# Designing a minibinder for a MerR family regulator

The target is a MerR family transcriptional regulator from Arachidicoccus, possibly just one domain of it.

Target sequence: MEANNNNSIETIPVTNLCIHYKIETAFFERLESFGLINLIHQDQTPAIAVESIKEIERWIHLHYDLNINMEGLDAIAHILRRMELLQSELAKAKSRLRSMEGL

Starting binder: SEEEEREEFLEEARELRFQVAMLLKILREAIENAEEEEEEEEEEEEDGSSGVAAALIKKFKKMISEFDELIEEVS

Every structure and binding effect described here is a computer prediction, not a measurement.

## Trial 1: leucine 23 to methionine

Q: Leu23, in the binder's first helix, packs against target Ile79, Arg82 and Leu86. Would you kindly tell me whether methionine is predicted to improve on the starting design?

A: No, it is a large predicted step backward, with no reliable binding pose. The site may need leucine's branched shape, which flexible methionine lacks.

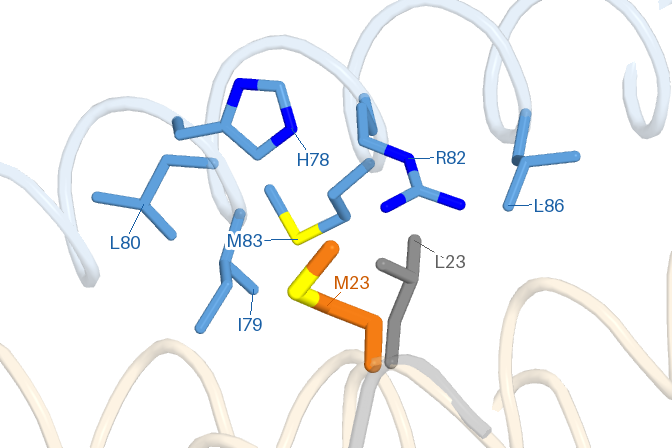
Leucine 23 (gray) to methionine (orange), with target residues including Ile79, Arg82 and Leu86 (blue). The close-ups each come from a single predicted structure, whose polar contacts are dashed; the text goes by what most predictions agree on, which may be fewer bonds.

## Trial 2: methionine 63 to valine

Q: Met63, in the binder's second helix, touches target Met83, Leu86 and Gln87. I'm worried valine might wreck binding. Should I be?

A: Yes, binding is predicted to worsen sharply, and the pose becomes uncertain. Valine is probably too short to fill methionine's space.

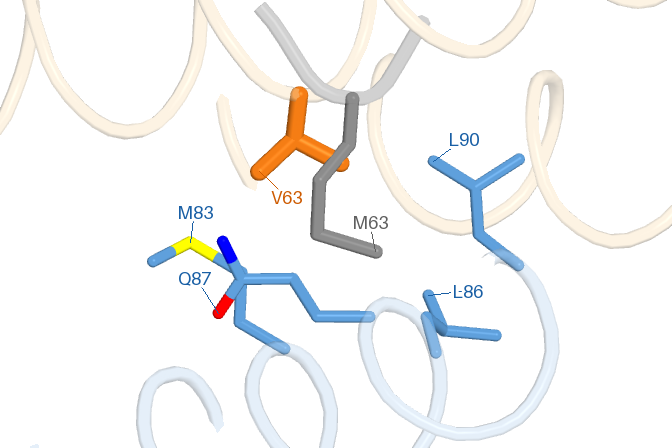
Methionine 63 to valine, with target Met83, Leu86 and Gln87.

## Trial 3: glutamate 37 to valine

Q: Glu37, late in the binder's first helix, only grazes target Asn67. Does valine cost us anything?

A: No, it gains predicted binding, and this variant becomes the running best. Val37 makes no lasting target contact, though binder Lys59 now meets target Met83. The benefit may be indirect, as the contacts offer no clear explanation.

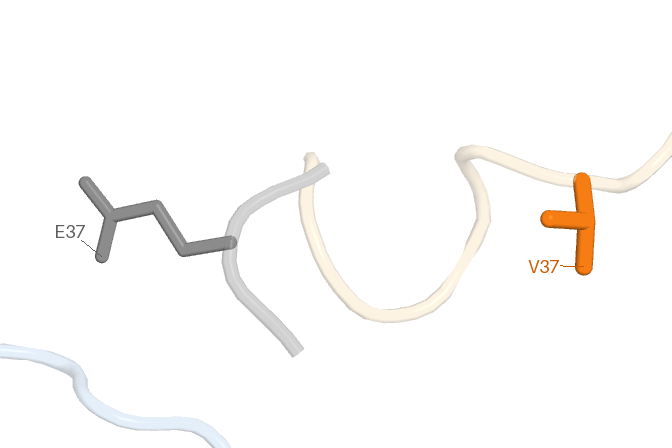
Glutamate 37 to valine, with no target residue near enough to draw.

## Trial 4: phenylalanine 9 to isoleucine

Q: Phe9, early in the binder's first helix, rests on target Ala93, Arg96 and Met100. Is the isoleucine variant a stronger predicted binder than the running best, or a weaker one?

A: A weaker one, as modelled. Ile9 keeps only Arg96, and binder Leu70 leaves target Ala93 and Lys94. Binder Glu2 and Arg6 reach target Met100, and binder Glu8 pairs with Arg96, but in this design they apparently cannot make up for the ring's broader coverage.

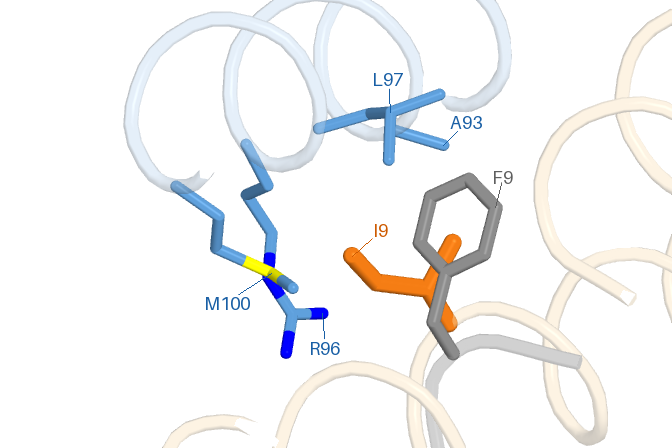
Phenylalanine 9 to isoleucine, with target Ala93, Arg96 and Met100.

## Trial 5: leucine 27 to tyrosine

Q: Binder Leu27, in the first helix, contacts target Ile76 and Ile79. Before I put tyrosine on the order sheet, does it hurt binding?

A: Yes, predicted binding suffers. Tyr27 keeps only Ile79. Binder Phe60 loses target Ile79 and Leu80, and binder Val52 loses target Leu62. Despite gains at binder Leu23 and Met63, the bulky ring seems to unsettle the hydrophobic core of the interface.

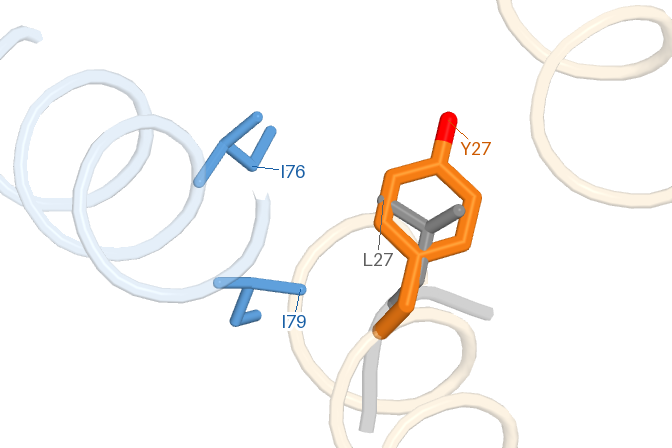
Leucine 27 to tyrosine, with target Ile76 and Ile79.

## Trial 6: leucine 70 to arginine

Q: Leu70, late in the binder's second helix, lies against target Ala93 and Lys94. Does arginine improve binding, or is it a liability?

A: It is a severe predicted liability, leaving no dependable pose. A charged side chain probably suits this nonpolar contact poorly, and Lys94 may also repel it.

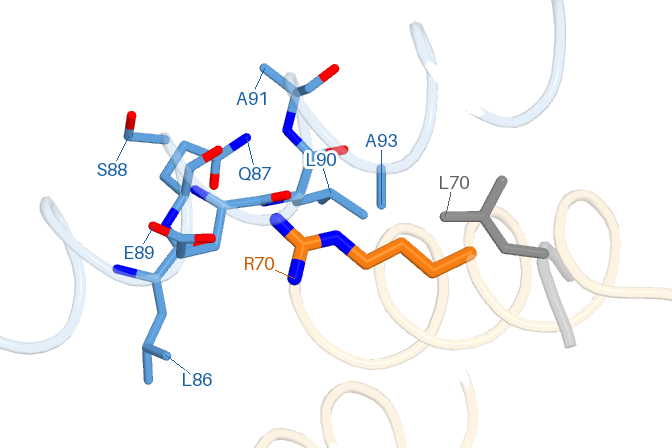
Leucine 70 to arginine, with target Leu90 and Ala93.

## Trial 7: leucine 23 to phenylalanine

Q: In the running best, binder Leu23 touches target Ile79 and Arg82. Would you kindly say whether phenylalanine is predicted to be an improvement?

A: No, it is a major predicted setback, without a trustworthy pose. Like methionine, phenylalanine is hydrophobic, so shape seems to be what matters here.

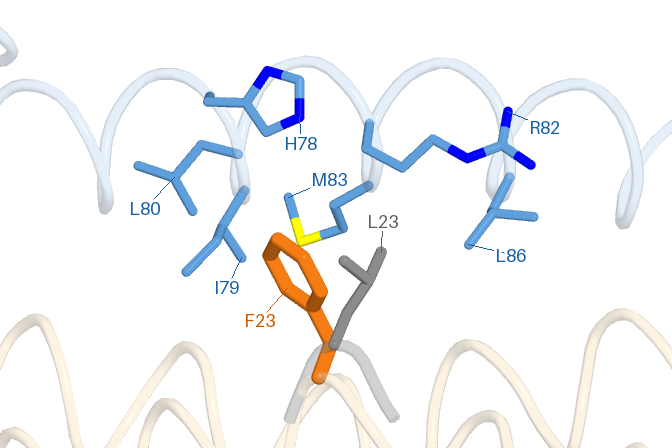
Leucine 23 to phenylalanine, with target Ile79, Arg82 and Leu86.

## Trial 8: glutamine 19 to aspartate

Q: Binder Gln19, in the first helix, leans on target Leu86. I'm worried aspartate might ruin binding. Should I be?

A: No, it seems to leave predicted binding alone, and the running best keeps Gln19. Asp19 still touches Leu86, while binder Glu38 gains target Asn67 and binder Lys59 loses target Met83. The position may be exposed enough to tolerate a charge.

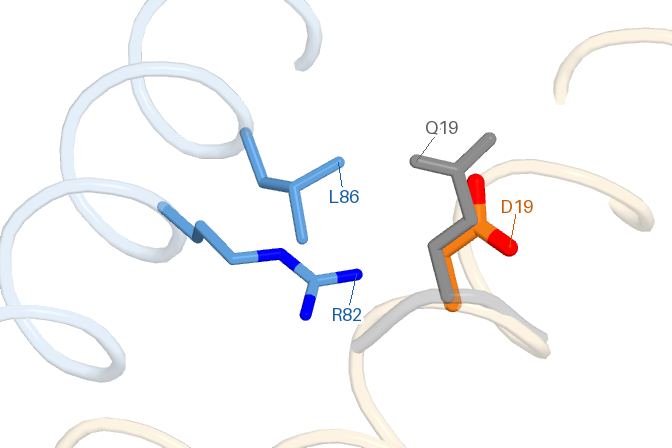
Glutamine 19 to aspartate, with target Arg82 and Leu86.

## Trial 9: leucine 23 to tyrosine

Q: Binder Leu23 sits against target Ile79 and Arg82. Does tyrosine cost us any binding?

A: Yes, much predicted binding is lost. Tyr23 keeps both partners and adds a hydrogen bond to Arg82, but binder Leu27 loses target Ile79 and binder Phe60 loses target Leu80. The new bond apparently cannot repay the disturbed packing, which again points to leucine's shape.

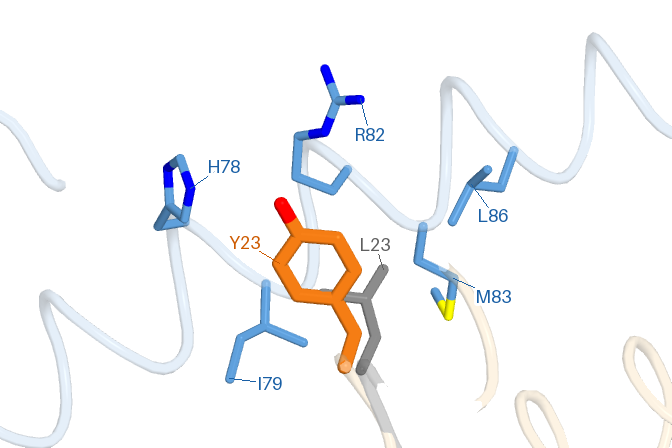
Leucine 23 to tyrosine, with target Ile79 and Arg82.

## Trial 10: valine 52 to methionine

Q: Val52, early in the binder's second helix, nestles against target Arg58, His61 and Leu62. Which better describes the methionine variant: stronger than the running best, or weaker?

A: Far weaker, by prediction. Met52 retains Arg58 and His61 but loses Leu62, suggesting that compact valine fits where a longer chain cannot settle.

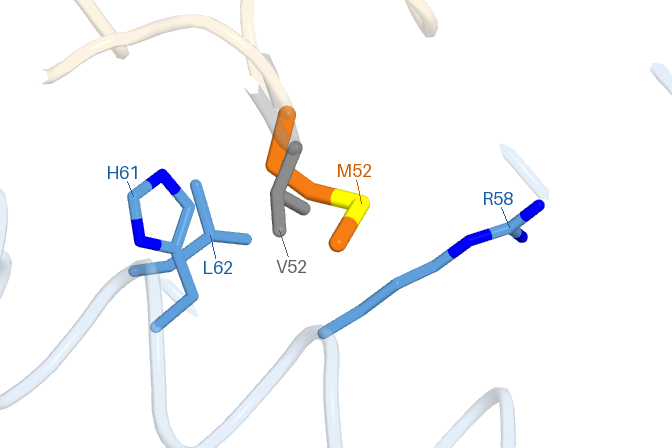
Valine 52 to methionine, with target Arg58, His61 and Leu62.

## Trial 11: glutamate 5 to tyrosine

Q: Glu5, near the start of the binder's first helix, touches target Met100. Before I order tyrosine there, does it hurt binding?

A: Yes, predicted binding suffers badly. Tyr5 finds no stable partner on the target. Losing a negative charge near target Arg96 may contribute, but the contacts do not explain so large a drop.

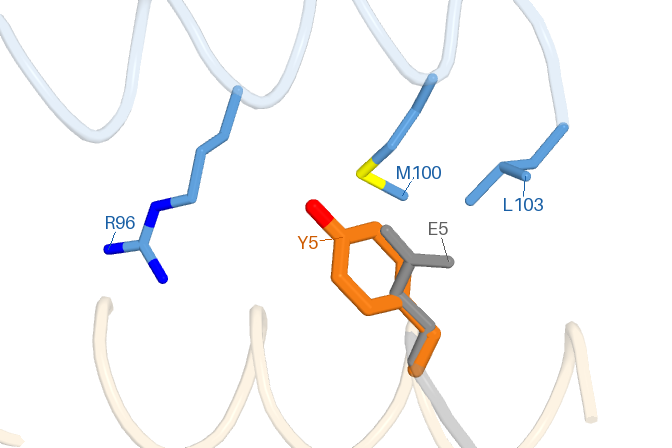
Glutamate 5 to tyrosine, with target Arg96 and Met100.

## Trial 12: methionine 63 to tyrosine

Q: Binder Met63 lies across target Met83, Leu86 and Gln87. Is tyrosine an improvement or a liability?

A: It is a serious predicted liability, with no convincing pose. Since both small valine and bulky tyrosine fare poorly, the site probably needs methionine's slender, flexible reach.

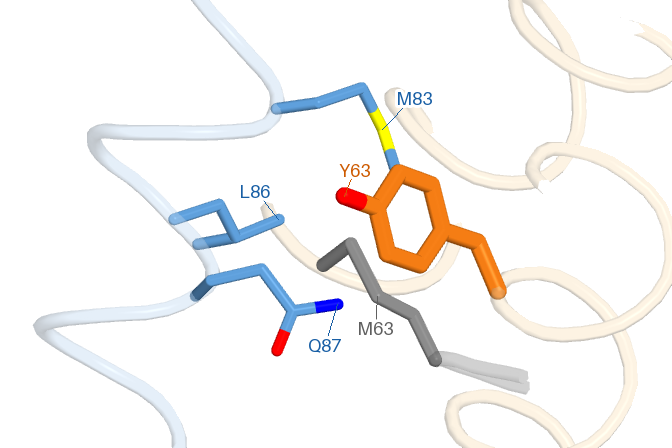
Methionine 63 to tyrosine, with target Met83, Leu86 and Gln87.

## Trial 13: glutamate 66 to aspartate

Q: Binder Glu66, in the second helix, touches target Leu90 and forms a salt bridge with target Lys94. Could you kindly tell me whether aspartate is predicted to beat the running best?

A: No, it is a predicted step backward. Asp66 keeps both interactions and also packs against Lys94, so no lost contact accounts for the result. The shorter chain may strain the pairing, and aspartate generally favors helices less than glutamate does.

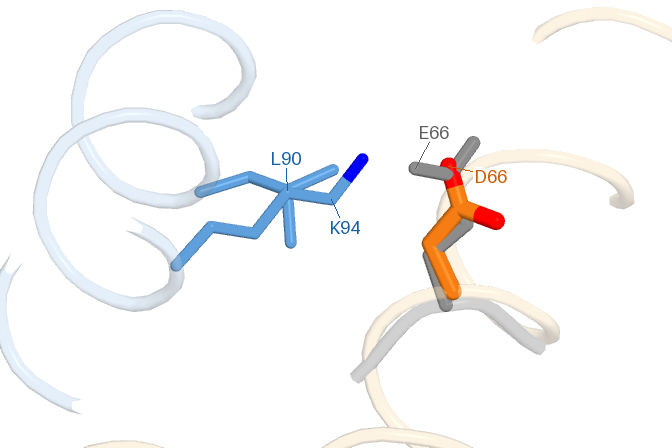
Glutamate 66 to aspartate, with target Leu90 and Lys94.

## Trial 14: phenylalanine 9 to aspartate

Q: Binder Phe9 covers target Ala93, Arg96 and Met100. Should I worry that aspartate might wreck binding?

A: Yes, binding is predicted to worsen greatly, and no clear pose emerges. Although aspartate could in principle pair with Arg96, this patch seems to need nonpolar cover, which isoleucine at least partly supplies.

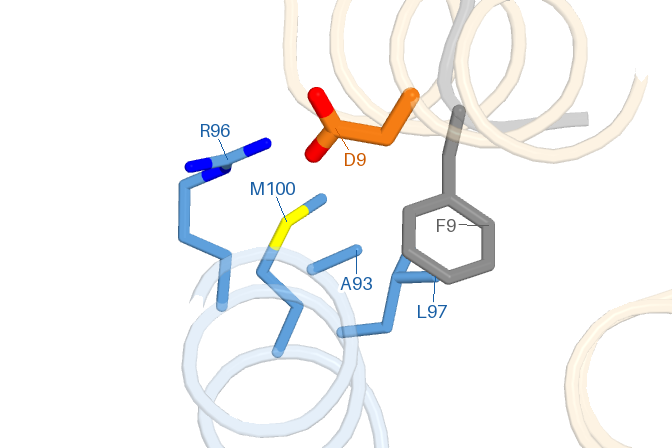
Phenylalanine 9 to aspartate, with target Ala93, Arg96 and Met100.

## Trial 15: phenylalanine 67 to glutamate

Q: Binder Phe67, in the second helix, presses on target Leu90. Does glutamate cost us anything?

A: Yes, predicted binding falls steeply, and the pose is unreliable. Burying a charge against leucine is probably costly, and the ring may also help hold the binder's helices together.

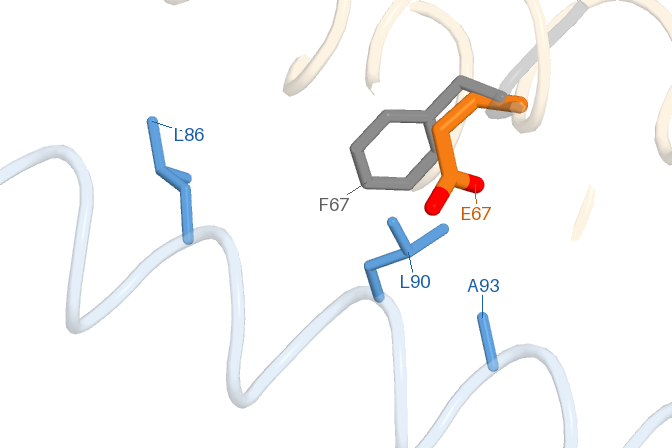
Phenylalanine 67 to glutamate, with target Leu86, Leu90 and Ala93.

## Trial 16: leucine 70 to aspartate

Q: Binder Leu70 contacts target Ala93 and Lys94. Is the aspartate variant stronger than the running best, or weaker?

A: Much weaker in the prediction, with no secure pose. Both positive and negative replacements fare badly, so the likely problem is the loss of hydrophobic packing, whatever the charge.

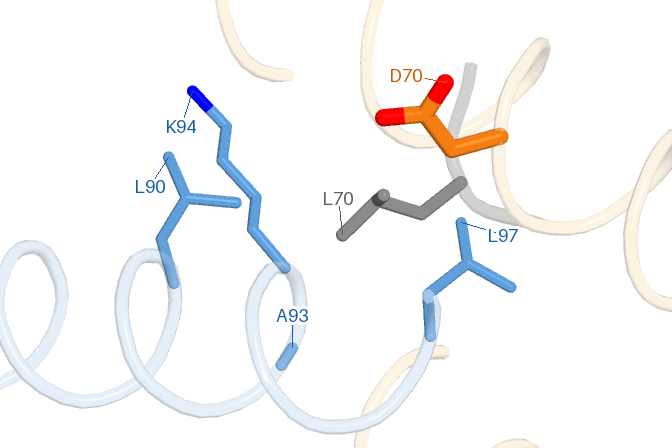
Leucine 70 to aspartate, with target Ala93 and Lys94.

## Trial 17: alanine 30 to isoleucine

Q: Binder Ala30, in the first helix, touches target Ile76. Before isoleucine goes on the order sheet, does it hurt binding?

A: No, it is predicted to help, and it joins Val37 in the running best. Ile30 keeps Ile76 and also reaches target Ile68 and Ala75, although binder Leu27 loses target Ile79. The larger side chain probably fills a hydrophobic hollow that alanine leaves open.

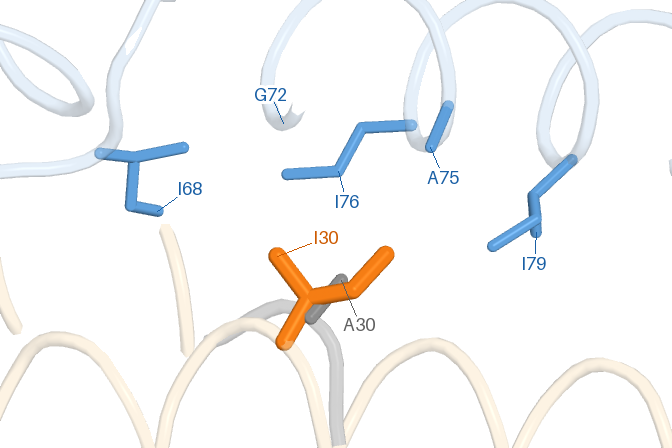
Alanine 30 to isoleucine, with target Ile68, Ala75 and Ile76.

## Trial 18: valine 20 to isoleucine

Q: Binder Val20, in the first helix, meets target Leu86. Does isoleucine improve binding, or is it a liability?

A: It is a predicted liability. Ile20 still touches only Leu86, so the contacts reveal no cause. The extra carbon may crowd a space that is already full.

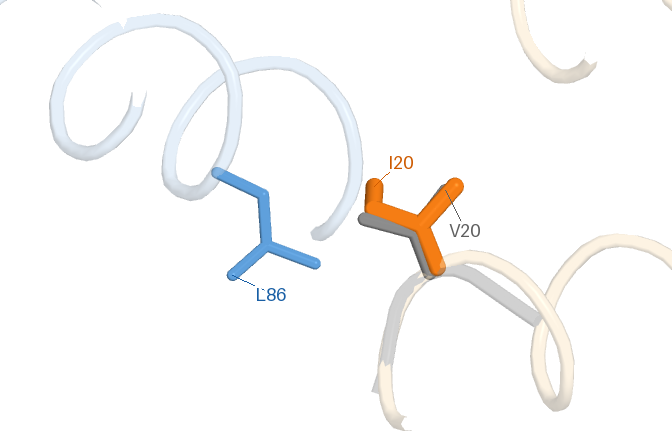
Valine 20 to isoleucine, with target Leu86.

## Trial 19: phenylalanine 9 to isoleucine

Q: With Ile30 in place, binder Phe9 touches target Ala93, Arg96, Leu97 and Met100. Would you kindly tell me whether isoleucine is predicted to improve on this running best?

A: No, the two are predicted to be roughly equal, and Phe9 stays. Ile9 holds Arg96 and Leu97, while binder Leu70 again loses target Ala93 and Lys94. Binder Glu5 gains target Met100 and a salt bridge with Arg96, and binder Leu16 reaches target Leu86, which may compensate. Compared with trial 4, this suggests that a replacement's cost depends on the surrounding design.

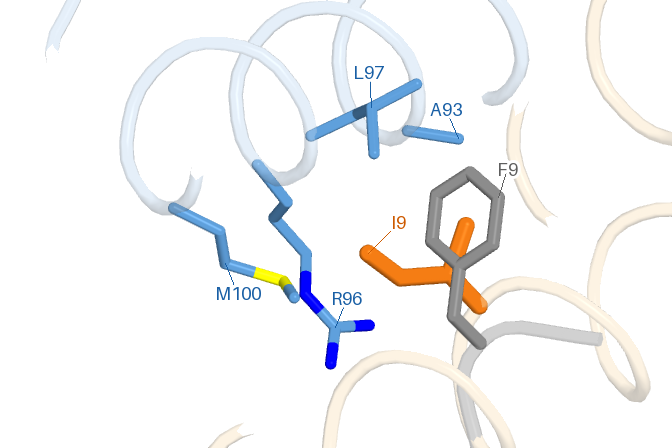
Phenylalanine 9 to isoleucine, with target Arg96 and Leu97.

## The resulting design

The best design overall carries glutamate 37 to valine and alanine 30 to isoleucine. It is predicted to bind far better than the start, with a confidently modelled interface.

Final binder: SEEEEREEFLEEARELRFQVAMLLKILREIIENAEEVEEEEEEEEEDGSSGVAAALIKKFKKMISEFDELIEEVS

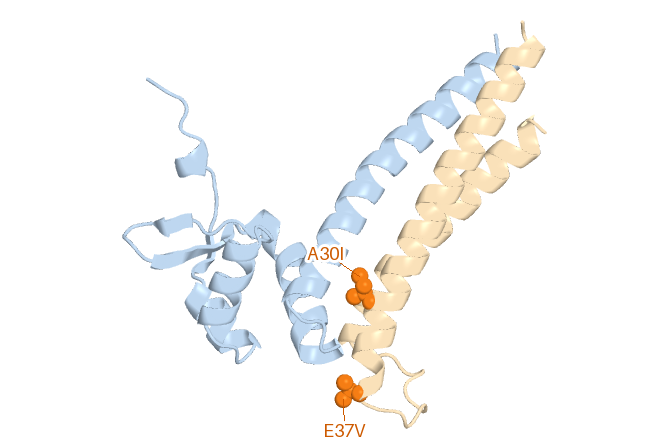
The whole final complex, with the target pale blue, the binder pale orange and the changed side chains as orange spheres.

## What this target wants

The predictions favor two helices that present closely fitted hydrophobic side chains. At one end, binder Ile30 covers target Ile68, Ala75 and Ile76, while compact binder Val52 fits against target Arg58, His61 and Leu62. In the middle, target Ile79 through Leu90 favors binder Val20, branched Leu23 and Leu27, flexible Met63 and aromatic Phe67, alongside the untested Phe60. At the other end, target Ala93 through Met100 favors nonpolar cover from binder Phe9 and Leu70, with isoleucine at 9 tolerated in one setting.

Around the edges, the predictions favor glutamate at binder position 66, paired with target Lys94, glutamate over tyrosine at 5, and valine over glutamate at 37. Position 19 accepts glutamine or aspartate.

They argue against charges at binder positions 9, 67 and 70, aromatic rings at 23, 27 and 63, methionine at 23, valine at 63, and longer chains at 20 and 52. Added bulk is predicted to pay where there seems to be room for it, as at position 30.